The target is a 3-hydroxyacyl-ACP dehydratase from Streptomycetaceae, a type of enzyme that removes water from acyl chains held on a carrier protein.

Target sequence: MSAVTLLPGARILRADAEGIKTEVLVPPTAPVFAGHYPGFPIMPGVFALDAVHRAVLRHAEEVDGVRTEQREISSVRFASPVFPGDVLSVECVITRGEGARVVRAVCRTGRGKTATLRLRYEDAR

The starting design is a 65-residue minibinder: SEEEKKKDFFLALMIGEIPVELHSVKGPNIEKELEKAIKLALEMGKNPELAKKVREAYKKVLEKQ

Predicted complex (target, then binder):
Amino acid sequence: MSAVTLLPGARILRADAEGIKTEVLVPPTAPVFAGHYPGFPIMPGVFALDAVHRAVLRHAEEVDGVRTEQREISSVRFASPVFPGDVLSVECVITRGEGARVVRAVCRTGRGKTATLRLRYEDAR
Amino acid sequence: SEEEKKKDFFLALMIGEIPVELHSVKGPNIEKELEKAIKLALEMGKNPELAKKVREAYKKVLEKQ
Repeated sequence: MSAVTLLPGARILRADAEGIKTEVLVPPTAPVFAGHYPGFPIMPGVFALDAVHRAVLRHAEEVDGVRTEQREISSVRFASPVFPGDVLSVECVITRGEGARVVRAVCRTGRGKTATLRLRYEDAR
Repeated sequence: SEEEKKKDFFLALMIGEIPVELHSVKGPNIEKELEKAIKLALEMGKNPELAKKVREAYKKVLEKQ
């Protein structure tokens, strides 16, 4: 798990055999918002993907005691913007089998769904 | 090439307007490309010249479509 991120310190709300749910505060101020976009700060979509990725890694470690590696991003769809100061929730439904993790993820804020993602991981020893 | 597709994907993800739908990148090094994209996005806020260069690179990706 990379140390560099916009969204450190996500809190696990639920982690079990079915998946994981986390939430994290989007910083009300951060240098990235000056550049994306001047006068209209919105969170770059890559940080939603990062939040999902970290949630999947934490699920693999906490629930199964394994390391896992991202092998495919089959789709990412952004439905609405995420703003500074929002609480971003990430909910992953994770299907495991034969050393793989198939992930359906939904990101939300207080305004509703912001993103959906479909991913595949392969567990490492 | 698949490596160019991954880089274009992460560039689009970093810059793209909402709503955006992106499909299918595969293979090794996705985590490495994600890390690079995160670092670049954080640096763009601190460096207007870098932000301009990245937006110019993204414009070229759009022209390929």

The site combines a largely hydrophobic helical patch (target Val46, Phe47 and Leu49, with Asp50 and His53 nearby) and an extended stretch from Gln70 to Pro81. The binder sets two helices against the patch, and the loop between them runs along the stretch, making backbone hydrogen bonds.

All structures and effects on binding here come from computation, and none has been measured. Every edit is to the binder, and each variant is compared with the working design, the best one so far.

## Positions 25 and 28

With Val25→Ala + Pro28→Phe, does the binder become less sticky toward the target? Yes, the prediction is less sticky.

In the loop, Val25 packs against target Ile73 and shares a backbone hydrogen bond with it; alanine holds neither contact. Phe28 reaches target Leu49 and Ile73, which proline did not, but the pose shifts and binder Ile15 loses its hydrogen bond to target Tyr37. The new aromatic contact apparently cannot offset the disruption.

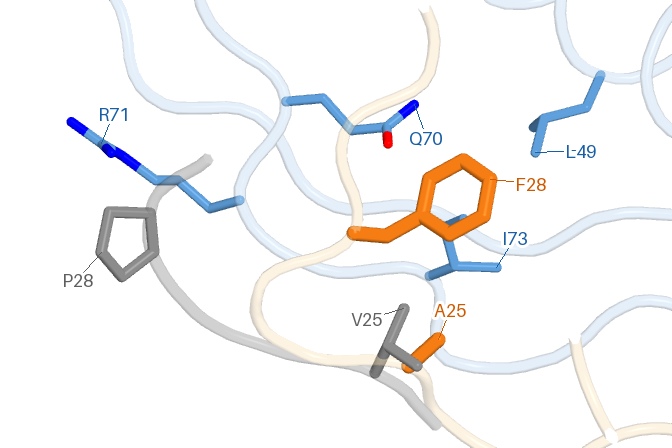
Val25→Ala + Pro28→Phe near target Leu49 and Ile73, with old side chains in gray, new ones in orange and target residues in blue. The close-ups each come from a single predicted structure, whose polar contacts are dashed; the text goes by what most predictions agree on, which may be fewer bonds.

## Position 23

Would His23→Asn make binding worse or better? Neither, by prediction.

This loop histidine only brushes target Ile73, Ser74 and Ser75, and asparagine makes no lasting contact. There seems to be little here to lose.

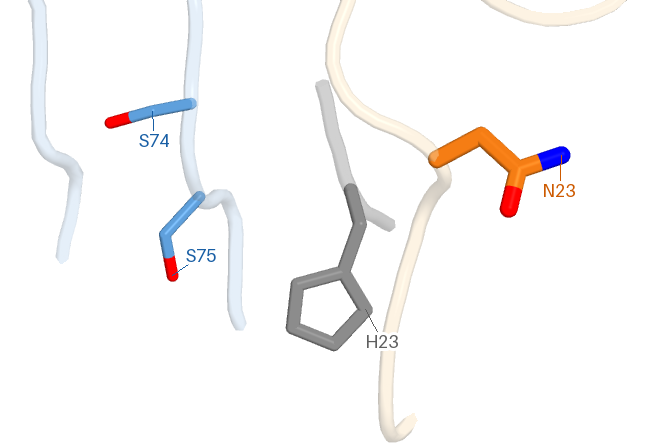
His23→Asn beside target Ser74 and Ser75.

## Positions 24 and 38

Is Ser24→Tyr + Ile38→Ala a favourable change? No, it is predicted to be unfavourable.

Loop residue Ser24 makes backbone hydrogen bonds with target Ile73 and Ser74, while Ile38, in the second helix, rests against target Val4, Phe47 and Asp50. The variant cannot be placed reliably on the target. Tyrosine might crowd the loop, or alanine might leave a hydrophobic gap.

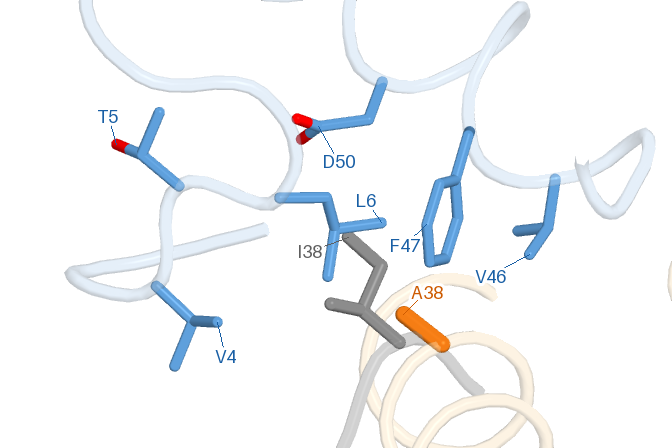
Ile38→Ala near target Val4, Phe47 and Asp50.

## Position 30

Does Ile30→Tyr retain less affinity than the working design? Yes, it is expected to retain less.

In the second helix, both residues lie against target Gln70 through Ile73, but with tyrosine the neighbours suffer. Binder Gly27 and Glu31 lose hydrogen bonds to target Arg71 and His53, and binder Val25 stops packing on target Ile73. The ring is probably too bulky for this corner.

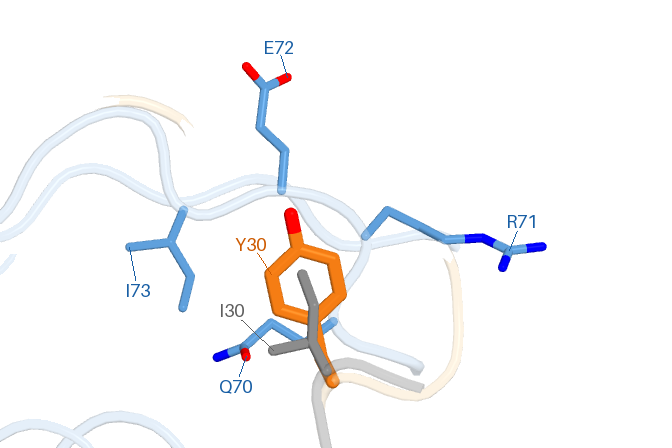
Ile30→Tyr against target Gln70 through Ile73.

## Positions 22 and 42

Does Leu22→Lys + Leu42→Gly make the binder less sticky? Yes, its computed grip weakens.

Leu22's backbone hydrogen bond from the loop to target Val76 disappears, as does Leu42's packing from the second helix onto target Leu6 and Phe47. Binder Val20 also loses its backbone bond to target Phe78. Lysine brings a charge to a greasy area and glycine removes a side chain altogether, so either could be responsible.

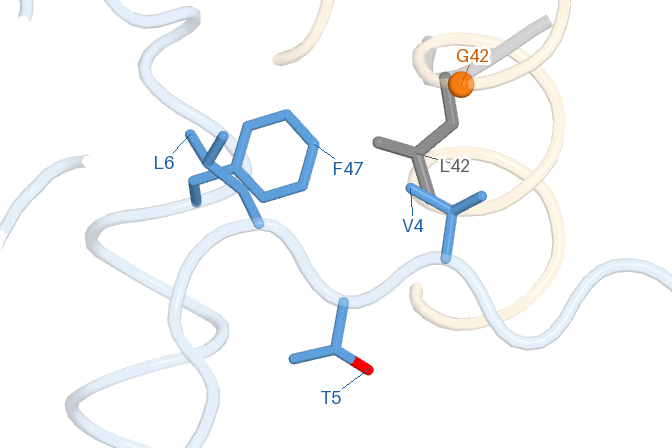
Leu42→Gly near target Leu6 and Phe47.

## Position 45

Would Gly45→Asn help or hurt binding? Neither: the prediction is about the same.

The binder's Gly45, in the second helix, hardly reaches the target. Asparagine hydrogen-bonds to the backbone of target Pro31, Val32 and Gly35. Such bonds replace ones made with water, which may be why they bring no clear gain.

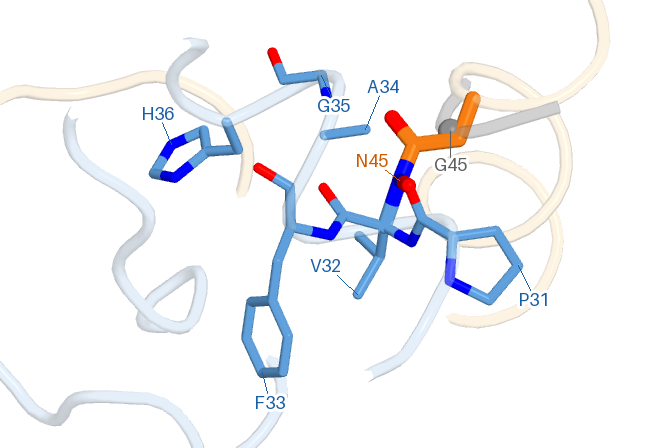
Gly45→Asn beside target Pro31, Val32 and Gly35.

## Positions 18 and 38

Does Ile18→Met + Ile38→Phe favour binding? No, it is predicted to be strongly unfavourable.

Ile18 lies in the loop along target Phe78 through Pro81, and Ile38 sits by target Val4, Phe47 and Asp50. With both replaced, no dependable binding arrangement emerges. A rigid ring may not fit at 38, though methionine could share the blame.

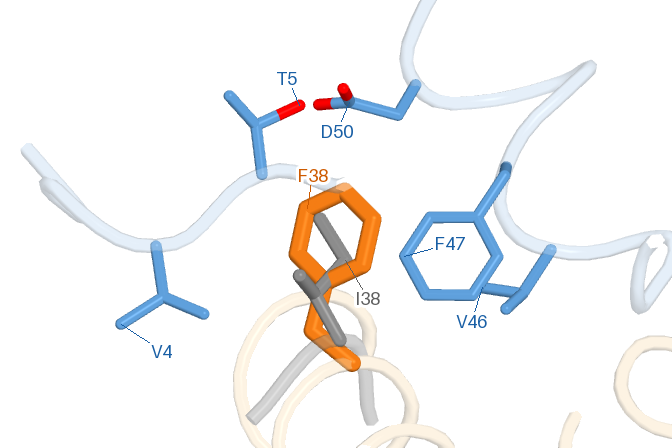
Ile38→Phe near target Val4, Val46, Phe47 and Asp50.

## Position 18

Does Ile18→Gly hold less affinity than the working design? No, its modelled affinity is about the same.

Glycine gives up the packing along target Phe78 through Pro81, and binder Met14 and Ile15 lose hydrogen bonds. Meanwhile, binder Glu17 gains a hydrogen bond to target Tyr37, and binder Arg55 packs on that ring. These gains may compensate, making the isoleucine dispensable.

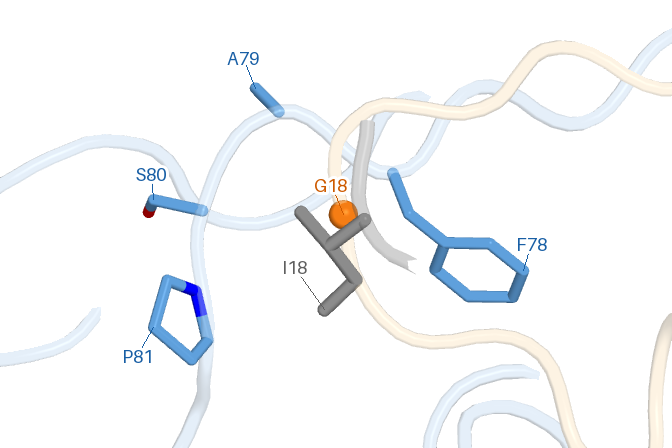
Ile18→Gly beside target Phe78 through Pro81.

## Position 45 with a thioether

With Gly45→Met, does the binder become less sticky? No, it is predicted to be equally sticky.

Where glycine offered almost nothing, methionine packs on target Val32, Phe33, Pro44 and Phe47, and its backbone bonds with target Ala34 and Gly35. Neither polar nor greasy additions have paid off here, and the contacts alone do not explain why.

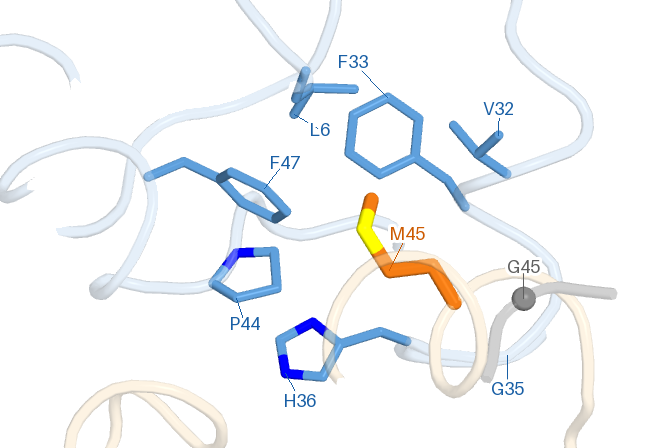
Gly45→Met among target Val32, Phe33, Pro44 and Phe47.

## Position 30 with an isomer

Would Ile30→Leu make the binder worse or better at binding? Better, in the prediction, and this variant becomes the working design.

Leucine keeps the contacts with target Gln70, Arg71 and Glu72, though here not Ile73. Farther along the helix, binder Ile38 picks up target Val46 and binder Lys46 meets target Pro31. Leucine suits helices better than β-branched isoleucine and lacks tyrosine's bulk, so it may let the helix settle more closely.

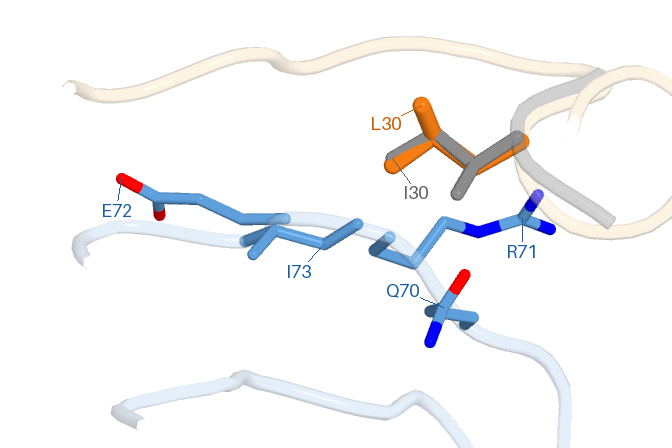
Ile30→Leu against target Gln70 through Ile73.

## Positions 18 and 20

Is Ile18→Pro + Val20→Phe favourable for binding? Yes, it is computed to be favourable, and both edits carry forward.

Pro18 keeps isoleucine's contacts with target Phe78, Ser80 and Pro81, while binder Pro19 takes over Ala79. Like valine, Phe20 packs on target Phe78 and bonds with its backbone. Binder Ile15 adds a hydrogen bond to target His36. Proline may stiffen the loop and phenylalanine may cover more surface, but their contributions cannot be separated.

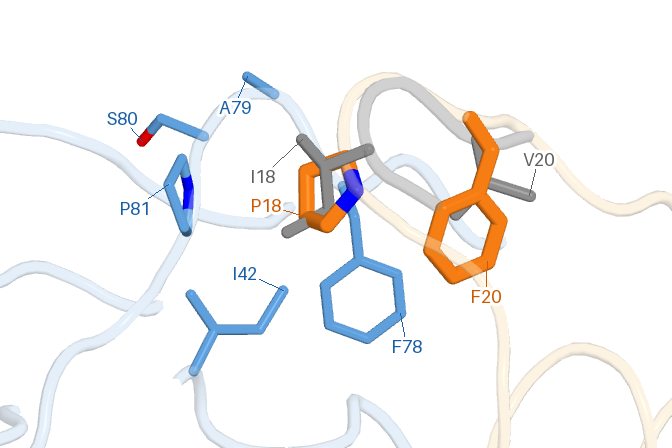
Ile18→Pro + Val20→Phe near target Phe78, Ser80 and Pro81.

## Positions 17 and 35

Does Glu17→Gln + Glu35→Arg retain less affinity? No, it is expected to retain about as much.

In the loop, Gln17 keeps glutamate's contact with target Tyr37 and adds Ile42. In the second helix, Arg35 leaves target Ser2 and merely grazes Ala3, while binder Lys39 and Leu42 lose contacts nearby. Neither negative charge looks essential, although opposing effects could be cancelling.

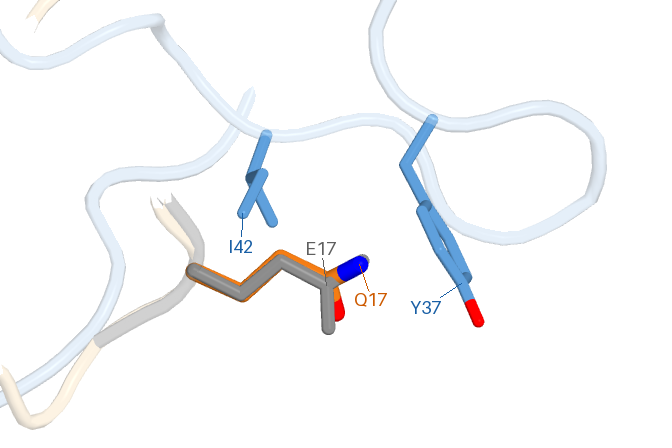
Glu17→Gln beside target Tyr37 and Ile42.

## Position 31

Does Glu31→Gln leave the binder less sticky? No, predicted stickiness is essentially unchanged.

Glu31, in the second helix, touches target His53 and Gln70; glutamine keeps only His53. A neutral side chain of similar shape appears to serve as well as the charged one.

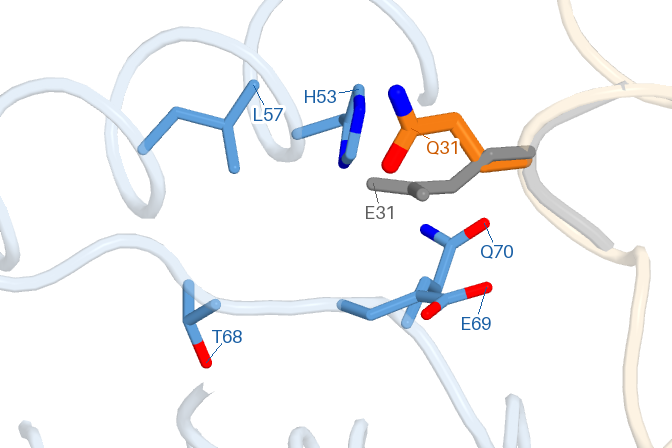
Glu31→Gln near target His53 and Gln70.

## Position 41

Would Ala41→Trp improve binding or worsen it? It is predicted to worsen it.

From the second helix, alanine touches target Phe47. Tryptophan adds target Val32, His36 and Pro44, yet binder Phe9 loses target Val76 and binder Ser24 loses target Ser74. The large ring may act as a wedge, gaining local contact while loosening the fit elsewhere.

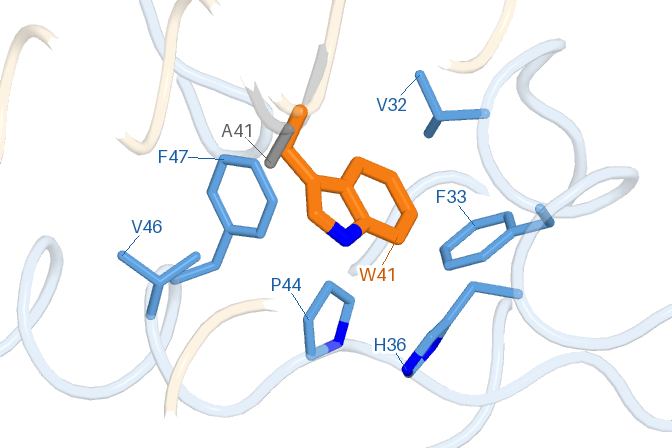
Ala41→Trp among target Val32, His36, Pro44 and Phe47.

## Position 16

Is Gly16→Ala a favourable change? Yes, the prediction is favourable, and the edit joins the working design.

Glycine, just past the first helix, skims target His36 and Tyr37; alanine skims only His36. Contacts do not explain the gain. Alanine restricts the backbone more than glycine, which could steady the start of the loop.

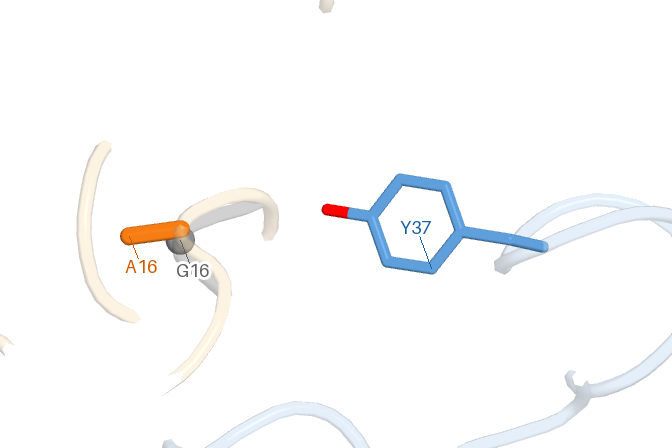
Gly16→Ala near target Tyr37.

## Positions 17 and 37

Does Glu17→Met + Ala37→Leu keep less affinity than the working design? Yes, far less, as modelled.

Met17 keeps glutamate's contacts with target Tyr37 and Ile42 and adds Phe40. Position 37, in the second helix, scarcely meets target Val46 with either side chain. Elsewhere, binder Phe9 and Leu22 lose target Val76, and binder Leu30 loses target Ile73. Leucine might disturb the binder's own packing, but neither edit is tested alone.

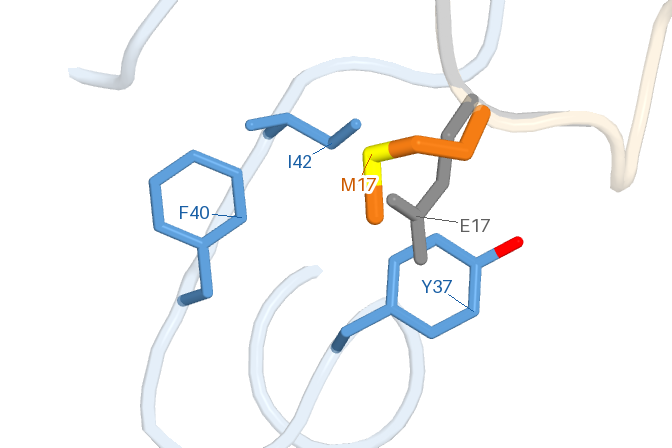
Glu17→Met beside target Tyr37, Phe40 and Ile42.

## Position 26

With Lys26→Arg, does the binder become less sticky? No, it is computed to be about equally sticky.

Both long, positive side chains reach from the loop to lie against target Glu72. They seem interchangeable beside this acidic residue.

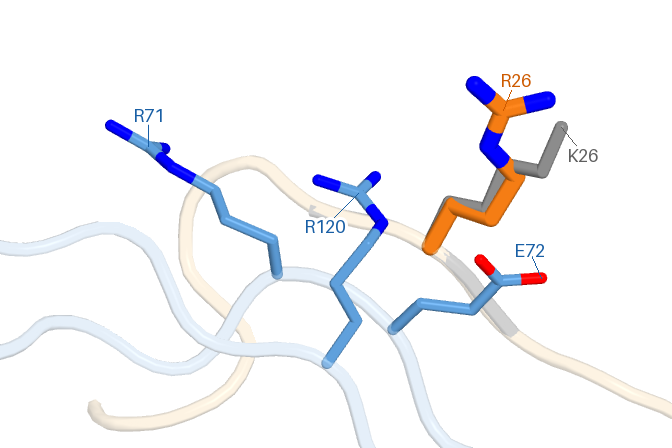
Lys26→Arg near target Arg71, Glu72 and Arg120.

## Position 20

Would Phe20→Tyr make binding worse or better? Neither, according to the prediction.

Tyrosine preserves both the packing and the backbone hydrogen bond with target Phe78. Its extra hydroxyl appears to be accommodated without finding a useful partner.

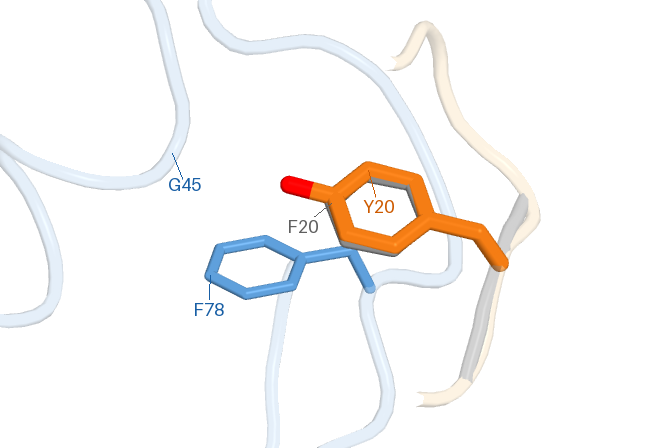
Phe20→Tyr near target Gly45 and Phe78.

## Position 13

Does Leu13→Asn favour binding? No, it is predicted to do major harm.

From the first helix, Leu13 nestles among target Gly45, Val46, Leu49 and Phe78, with backbone hydrogen bonds to the first two. Asparagine holds none of these contacts. Binder Met14 takes over the backbone bonds, and binder Phe9 loses target Ile73 and Val76. Although similar in size to leucine, a polar amide is probably a poor match for this hydrophobic pocket.

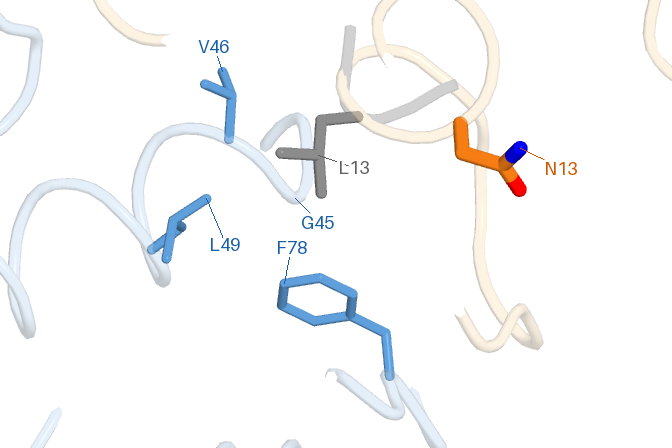
Leu13→Asn among target Gly45, Val46, Leu49 and Phe78.

## What this target wants

The best design overall carries Gly16→Ala + Ile18→Pro + Val20→Phe + Ile30→Leu. Its interface is modelled with confidence, and it is predicted to bind far better than the starting design.

Final sequence: SEEEKKKDFFLALMIAEPPFELHSVKGPNLEKELEKAIKLALEMGKNPELAKKVREAYKKVLEKQ

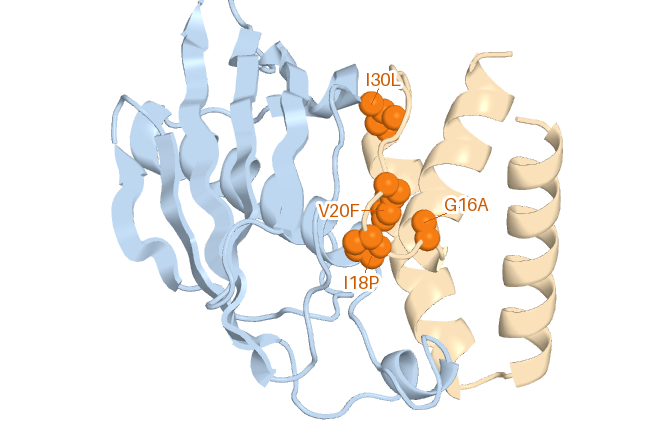
The final complex, with the target in pale blue, the binder in pale orange and side chains that differ from the start as orange spheres.

The predictions favour a hydrophobic centre. The clearest case is binder Leu13, in the pocket formed by target Val46, Leu49 and Phe78. Binder Phe9, Leu34, Ile38 and Leu42 extend that packing. Keeping Ile38 and Leu42 looks prudent, though the evidence comes only from paired edits.

They also favour a loop that follows the target's backbone, with binder positions 20, 22, 25 and 27 hydrogen-bonded to target Phe78, Val76, Ile73 and Arg71. Alanine at 16 and proline at 18, paired with phenylalanine or tyrosine at 20, suit this loop. In the second helix, position 30 does best with leucine among the residues tried.

Binder positions 23, 26 and 31 tolerate conservative swaps, and 45 accepts polar or greasy side chains without clear benefit. The predictions argue against a polar residue at 13, bulky rings at 30 or 41, and extra local contacts that come at the cost of the loop's hold on the target.